Fitting a helical minibinder to dTDP-4-dehydrorhamnose 3,5-epimerase

The surface this binder covers on the bacterial enzyme dTDP-4-dehydrorhamnose 3,5-epimerase consists of a stretch of beta strand and a long neighbouring loop, with exposed backbone groups set among hydrophobic and charged side chains. The binder is 73 residues long and lays two helices across it. All structures and binding effects described here are computational predictions, and none is a laboratory measurement.

The target sequence is MKFHETNLNDAWLIELEPRGDDRGHFARTMCRDEFAEHGLIADFKQQNMSFSAQRGTLRGLHYQRPPHAEAKLVRCLRGAIVDVIVDVRRDSSTYLQHQLFELTDSNRQQLYVPPGFAHSFLTLTDDVEVSYLVSESYCPDAEDGLRYSDTALGISWPVPITVLSEKDANWPLIDERTQPLF

The starting binder is NRREERKRDIIERMEHLKENFIENVEGTLEEIYKAIASGKADPKKIERLIEALERIAKNFMTYWGRLLEELLQ

Here is the predicted structure of the unmutated complex.
């Protein structure tokens, strides 16, 4: 795997290195030793999959508060997404900065999202499958989020949003909060 | 043909990204103008809005530029 730094501290874009022959290709998508060499969390407790039928489905932005903060390893198995992450660590030099990543079933990229990042994706095609590993179990009491349309973030979405949960539409705005985000 | 469909899809995404970028810039500038016009300018709020404007521009140039590179391949 090739590890590329992003514009956001501690977040990594990981390029797969497929090996192929006439039958197709094989690629390692997670390796404990390679993650450890880059200082990444490699102890993932859950593996999840989502399916989204409609182009323009938005999920996020989500994170979990300490002590249930999680790292994620995100890959698009079928179709294409734009993945958007936001650094919510108030002491980070990249606090409230975001970056957009195109993850597809063909571009051989996956995203390592460290603890203290809000995470989202928007589907660019119909029939999208996303796989992600998480370092902490889902904890509803620790769940928090950012609103996709918050002007404090200024996220530019590349396709119209056609499906959005009530919960994801109504996360509190950053300016409405009296507590630190993370 | 699939190559031409892919190029049209990339162009469509670049156009929508541009439209959303313009809306975000105009919205952020409107917030700055309102804060100034109120006569109760909070320097920290204006600073945060300027930083948001910088982030909007940086992320647009980065992602739109990658789409352009893909289109030219």
């Amino acid at each position: 795997m090739k590890f590329h730094e992003t514009n956001l501290n501690d977040a990594w874009l990981i390029e797969l290195e497929p090996r192929g022959d006439d039958r197709g290709h094989f690629a390692r998508t997670m390796c404990r030793d390679e993650f450890a060499e880059h200082g990444l969390i490699a102890d993932f407790k859950q593996q999840n999959m989502s399916f989204s039928a409609q182009r323009g489905t938005l999920r996020g932005l989500h994170y979990q508060r300490p002590p249930h903060a999680e790292a994620k390893l995100v890959r698009c198995l079928r179709g294409a997404i734009v993945d958007v992450i936001v650094d919510v660590r108030r002491d980070s030099s990249t606090y409230l900065q975001h970056q957009l990543f195109e993850l597809t079933d063909s571009n051989r990229q996956q995203l390592y999202v460290p603890p203290g990042f809000a995470h989202s994706f928007l589907t660019l095609t119909d029939d999208v499958e996303v796989s992600y590993l998480v370092s902490e179990s889902y904890c509803p009491d620790a769940e928090d989020g950012l609103r996709y349309s918050d002007t404090a973030l200024g996220i530019s979405w590349p396709v119209p949003i056609t499906v959005l949960s009530e919960k994801d539409a109504n996360w509190p705005l950053i300016d409405e909060r009296t507590q630190p985000l993370f | 043909n699939r190559r031409e469909e892919r190029k049209r899809d990339i162009i469509e995404r670049m156009e929508h990204l541009k439209e959303n970028f313009i809306e975000n810039v105009e919205g952020t500038l409107e917030e700055i103008y309102k804060a100034i016009a109120s006569g109760k300018a909070d320097p920290k709020k204006i600073e945060r809005l300027i930083e948001a404007l910088e982030r909007i521009a940086k992320n647009f140039m980065t992602y739109w530029g990658r789409l352009l590179e893909e289109l030219l391949q």

At the outset, the binder's first helix follows the target loop from G154 to P160, while the second lies against the target strand from L96 to E102. Each trial is compared with the parent sequence, meaning the best design up to that point.

Trial 1 changes Y to L at position 63, in the second helix, and predicted affinity for the target decreases sharply. The tyrosine ring rests against target V82, L100 and P158, between strand and loop. With leucine there is no reliable model of the complex. Leucine is hydrophobic too, but presumably cannot cover the same ground as a long, flat ring.

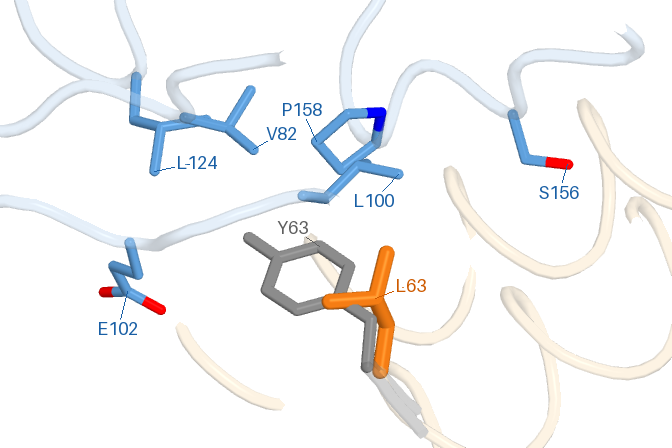
Y to L at position 63 beside target V82, L100 and P158, with the old side chain gray, the new one orange and target residues blue. The close-ups each come from a single predicted structure, whose polar contacts are dashed; some don't hold up in repeat predictions, and the text doesn't count them.

Trial 2 combines E to R at position 12, in the first helix, with A to K at position 52, in the second, after which the binder is expected to bind about as before. E12 only grazes target R55, and the arginine finds no lasting partner. K52 goes further than the alanine, hydrogen bonding to the backbone of target T151 and leaning on A152, but the binder's own R55 loses its contacts with target L96 and A152. Gains and losses may cancel, and neither substitution is kept.

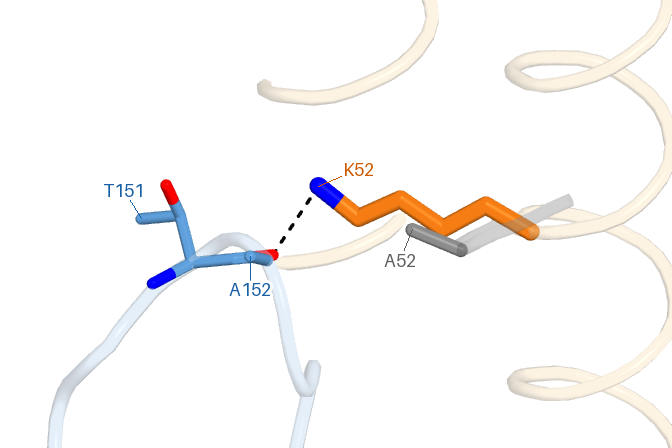
A to K at position 52, with target T151 and A152.

Trial 3 pairs G to A at position 27 with A to I at position 52, and modelled engagement of the target intensifies greatly. Isoleucine settles against target A152, which alanine scarcely reached. Position 27 has no consistent target contact either way, although alanine generally steadies a helix better than glycine. Either effect could matter, and the credit cannot be divided. Both substitutions enter the parent sequence.

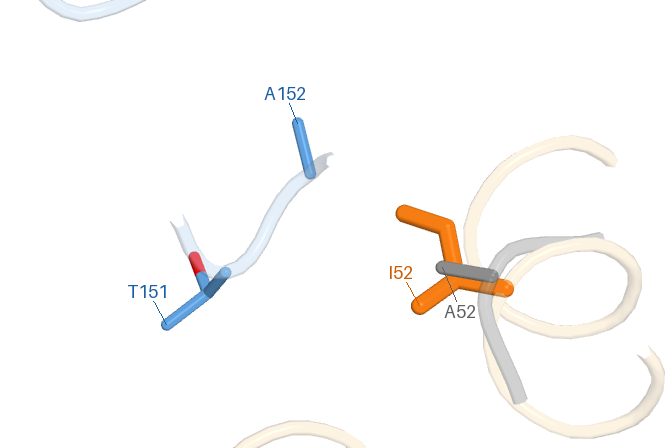
A to I at position 52, with target T151 and A152.

In trial 4, following F to L at position 21 in the first helix, computed affinity decreases. Both side chains merely brush target S156, so the contacts do not explain the loss. The phenylalanine stays.

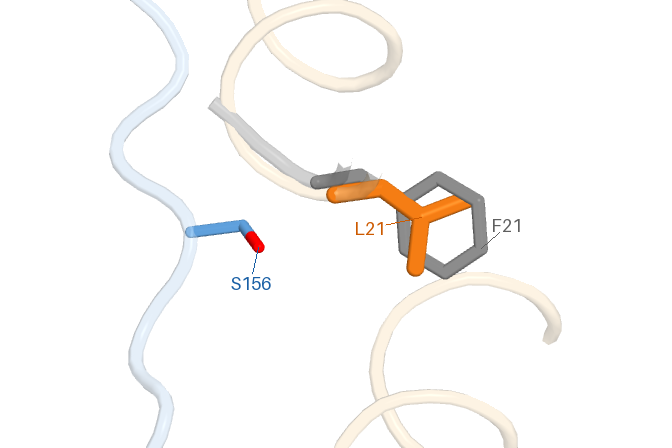
F to L at position 21, with target S156.

After Y to V at position 63 in trial 5, the binder is predicted to bind far more loosely. In this parent sequence the tyrosine hydrogen bonds to target E102 as well as covering V82, L100 and P158, whereas the valine variant cannot be placed with confidence. Like leucine, valine lacks both ring and hydroxyl, which suggests that hydrophobicity alone is insufficient here.

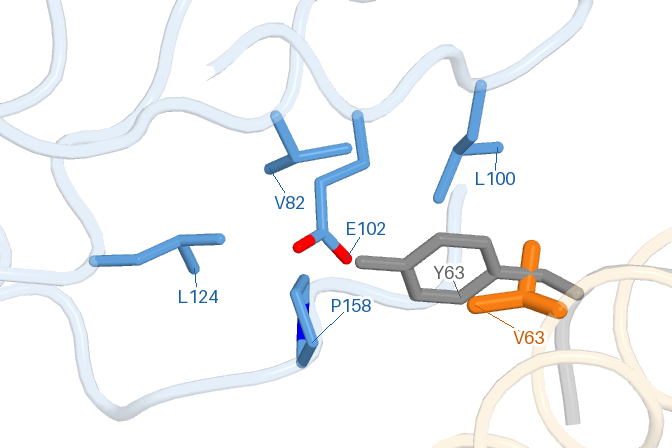
Y to V at position 63, with target V82, L100, E102 and P158.

Trial 6 changes R to E at position 13, in the first helix, and predicted engagement wanes steeply. The arginine forms a salt bridge with target E102 and lies along L124 and V159. Glutamate keeps only the L124 contact and sets one negative charge beside another, the probable cause of the loss. Binder R6 picks up a salt bridge to E102, evidently too little compensation, while the one between binder D9 and target R55 disappears.

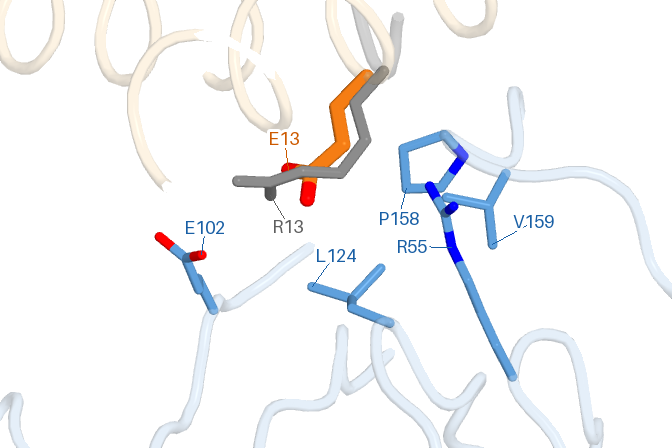
R to E at position 13, with target E102, L124 and V159.

Trial 7 makes two substitutions, N to Y at position 59 and Y to L at position 63, and expected affinity falls a long way. The asparagine, in the second helix, sits against target H98 and hydrogen bonds to its backbone. The variant yields no trustworthy pose. Since leucine at 63 was already very damaging alone, we learn little about tyrosine at 59, except that it offers no rescue.

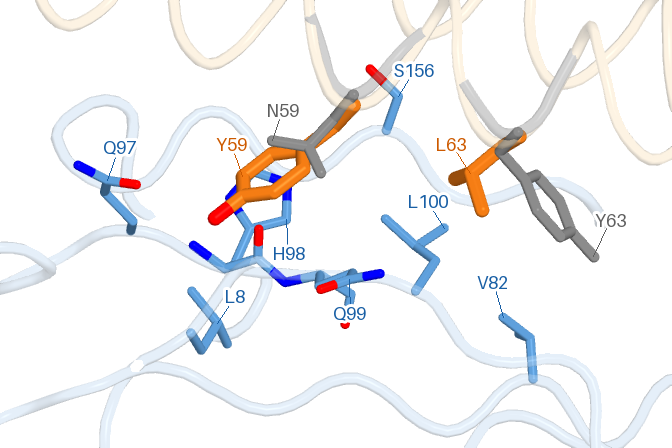
N to Y at position 59 and Y to L at position 63, laid onto the earlier design's pose, with target V82, H98 and L100.

With N to D at position 24 in trial 8, the binder is expected to bind much more weakly. This first-helix asparagine hydrogen bonds to the backbone of target I155 and to S156; with aspartate, the binder's placement becomes uncertain. The two side chains are nearly identical in shape, so I infer that the loop needs the amide's hydrogen-bond donor, or resists a negative charge.

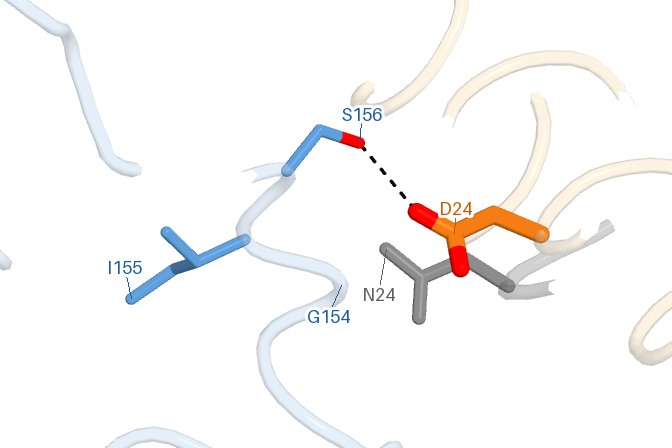
N to D at position 24, with target G154, I155 and S156.

Trial 9 changes H to Y at position 16, in the first helix, and computed engagement wanes. Histidine lies over target P158, V159 and P160. Tyrosine keeps all three and adds W157, so the contacts give no reason for the decline. Touching more of the target need not improve a design, and histidine remains.

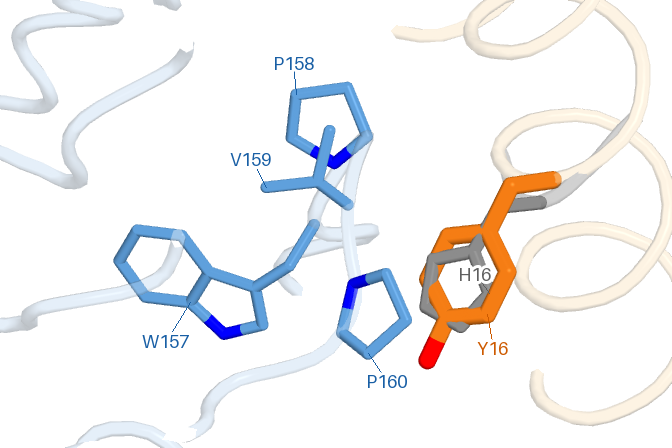
H to Y at position 16, with target W157, P158, V159 and P160.

Trial 10 makes E to R at position 12 by itself, and predicted affinity decreases markedly. The new arginine sits near the like-charged target R55, which glutamate only skimmed. Farther off, binder R55 loses its packing on target L96 and its bond to the A152 backbone, and binder N59 loses its bond to the H98 backbone. Binder E31 gains a hydrogen bond to target T151 but approaches the acidic D175. Repulsion may be shifting the whole binder, though its cost must depend on context, since this substitution was tolerated alongside K52 in trial 2.

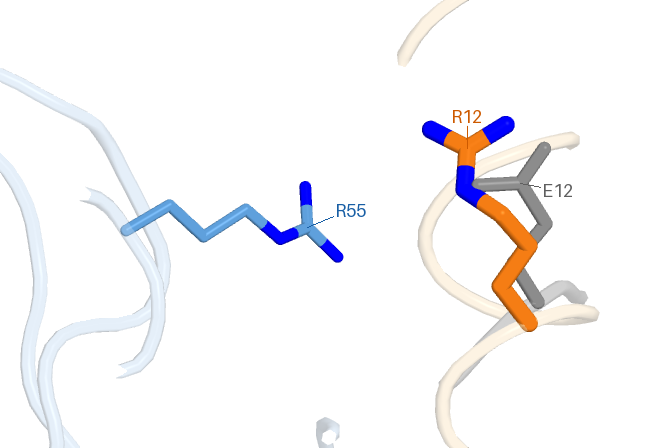
E to R at position 12, with target R55.

After R to M at binder position 55 in trial 11, modelled binding is far looser. This second-helix arginine hydrogen bonds to the backbones of target L96 and A152, bridging strand and loop, and rests on L96 and H98. The methionine variant has no dependable bound arrangement. Methionine can mimic the arginine's greasy stem but not its charged, hydrogen-donating tip, which is probably what counts.

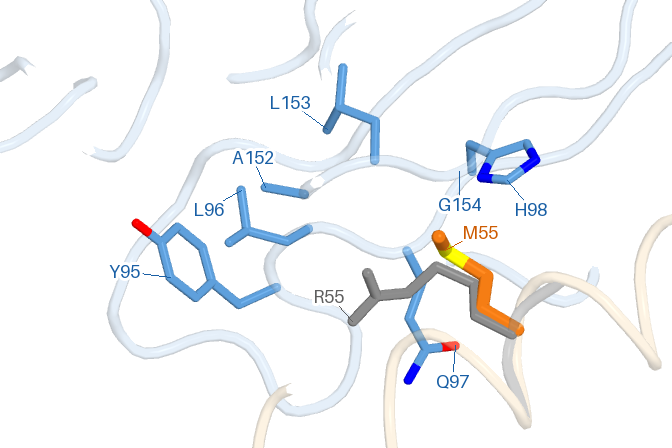
R to M at binder position 55, laid onto the earlier design's pose, with target L96, H98 and A152.

Trial 12 changes N to S at position 59, and modelled engagement intensifies. Serine keeps the asparagine's packing and backbone bond at target H98 and adds a further hydrogen bond to that residue. New bonds also join the binder's F21 backbone to target S156, binder N24 to the G154 backbone, and binder T62 to target N7, although binder R55 releases A152. The shorter side chain may let both helices seat better. Serine joins the parent sequence.

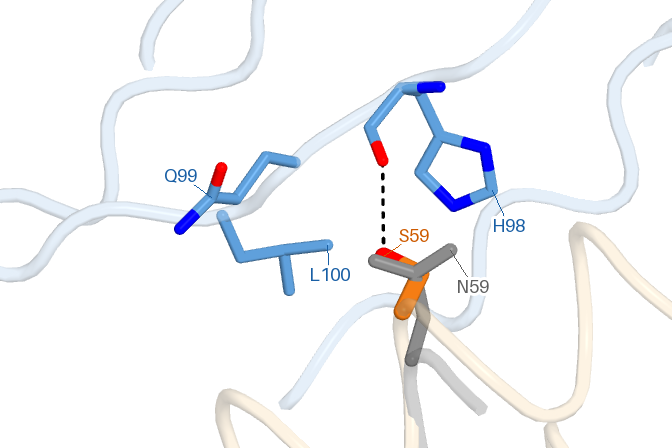
N to S at position 59, with target H98, Q99 and L100.

In trial 13, following F to I at position 21 together with S to T at position 59, computed affinity decreases sharply. Position 21 loses its backbone bond to target S156. Threonine still contacts and bonds to target H98, but no longer to its backbone, and binder T62 lets go of target N7. Both new residues branch close to the main chain, which can be awkward in a helix, but neither can be blamed separately.

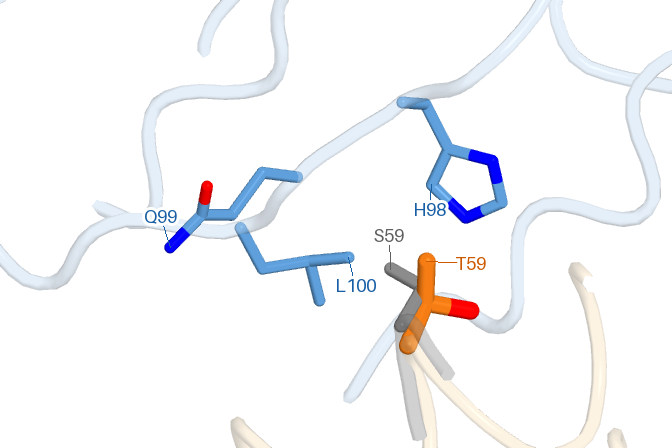
S to T at position 59, with target H98, Q99 and L100.

Trial 14 returns to H to Y at position 16, now with S59 present, and the binder is expected to bind much as before. Tyrosine again adds target W157 to the contacts with P158, V159 and P160. The larger ring brings no predicted benefit in either background, so histidine is retained.

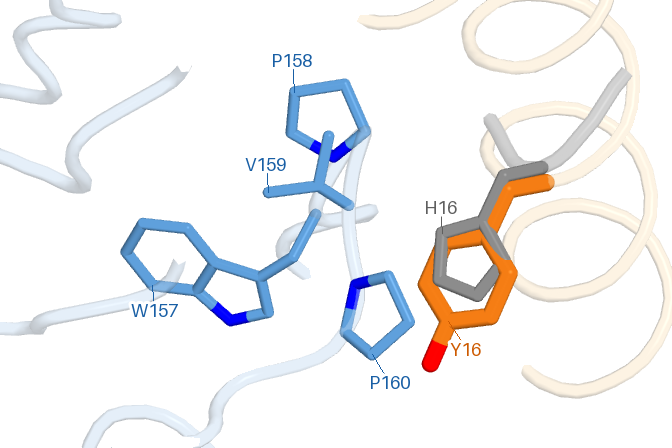
H to Y at position 16, with target W157, P158, V159 and P160.

Trial 15 combines N to W at position 20 with F to Y at position 21, and expected engagement wanes drastically. In the parent sequence, N20 lies on target S156 and hydrogen bonds to the W157 backbone, while the F21 backbone bonds to S156. No convincing complex emerges for the variant. Tryptophan may be too bulky for so close an approach, but the tyrosine could contribute as well.

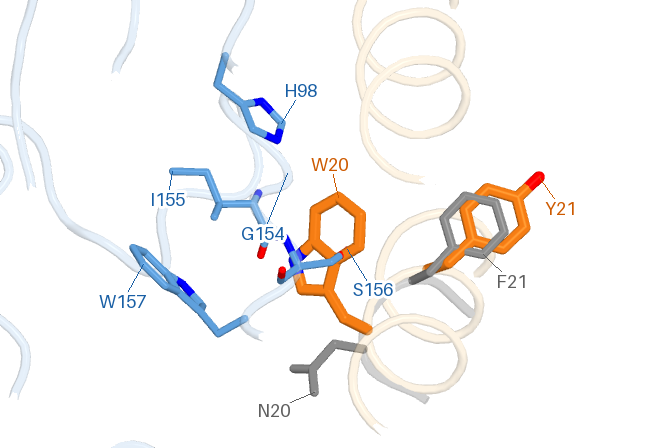
N to W at position 20 and F to Y at position 21, laid onto the earlier design's pose, with target S156 and W157.

In trial 16, with T to L at position 62 in the second helix, predicted affinity is roughly maintained. The threonine's hydrogen bond to target N7 gives way to leucine packing against N7 and Q99. It looks like an even trade, and threonine stays.

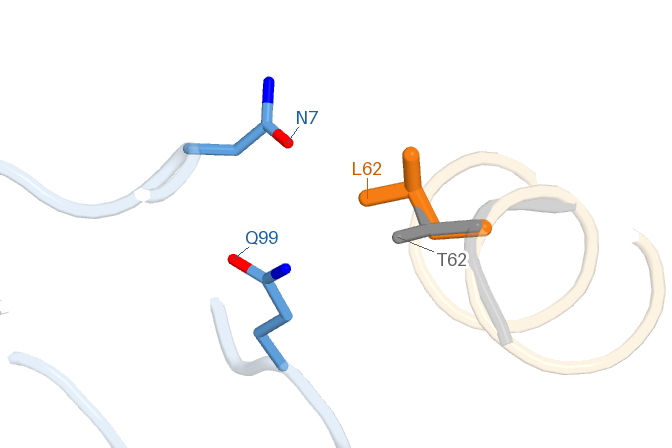
T to L at position 62, with target N7 and Q99.

After L to T at position 17 in trial 17, the binder is predicted to bind more tightly. Leucine presses on target S156 and P158 from the first helix, whereas threonine only lightly touches these and W157. Meanwhile binder R55 regains its bonds to the L96 and A152 backbones, and binder Y63 packs against target E102. Less bulk here may allow the second helix to settle. The substitution is kept.

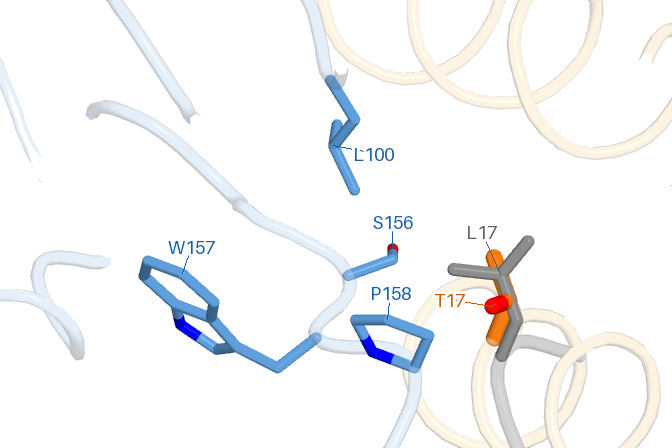
L to T at position 17, with target S156, W157 and P158.

That variant is the best design overall, carrying T17, A27, I52 and S59. Its interface is modelled with confidence, and it is predicted to bind far better than the starting binder.

Its sequence is NRREERKRDIIERMEHTKENFIENVEATLEEIYKAIASGKADPKKIERLIEILERIAKSFMTYWGRLLEELLQ

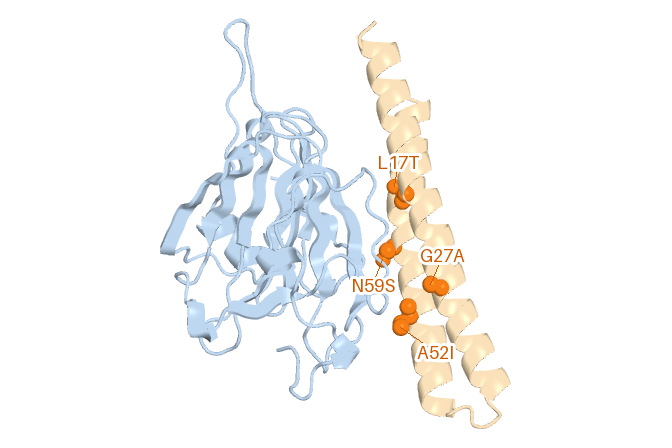
The whole final complex, with the target pale blue, the binder pale orange and side chains that differ from the start as orange spheres.

For this target, the predictions favor a binder that joins strand to loop through a few specific side chains. These are tyrosine at 63 over target V82, L100 and P158, arginine at 55 bonding to the L96 and A152 backbones, arginine at 13 opposite E102, and a neutral amide at 24 against the loop. Around them, small polar residues are preferred, with serine at 59 against target H98 and threonine at 17. Isoleucine at 52 and alanine at 27 are supported as a pair. Histidine suffices at 16, phenylalanine is preferred at 21, asparagine at 20 is best left alone, and 62 accepts threonine or leucine. The predictions argue against leucine or valine at 63, methionine at 55, acids at 13 or 24, and an arginine at 12 that approaches the target's R55.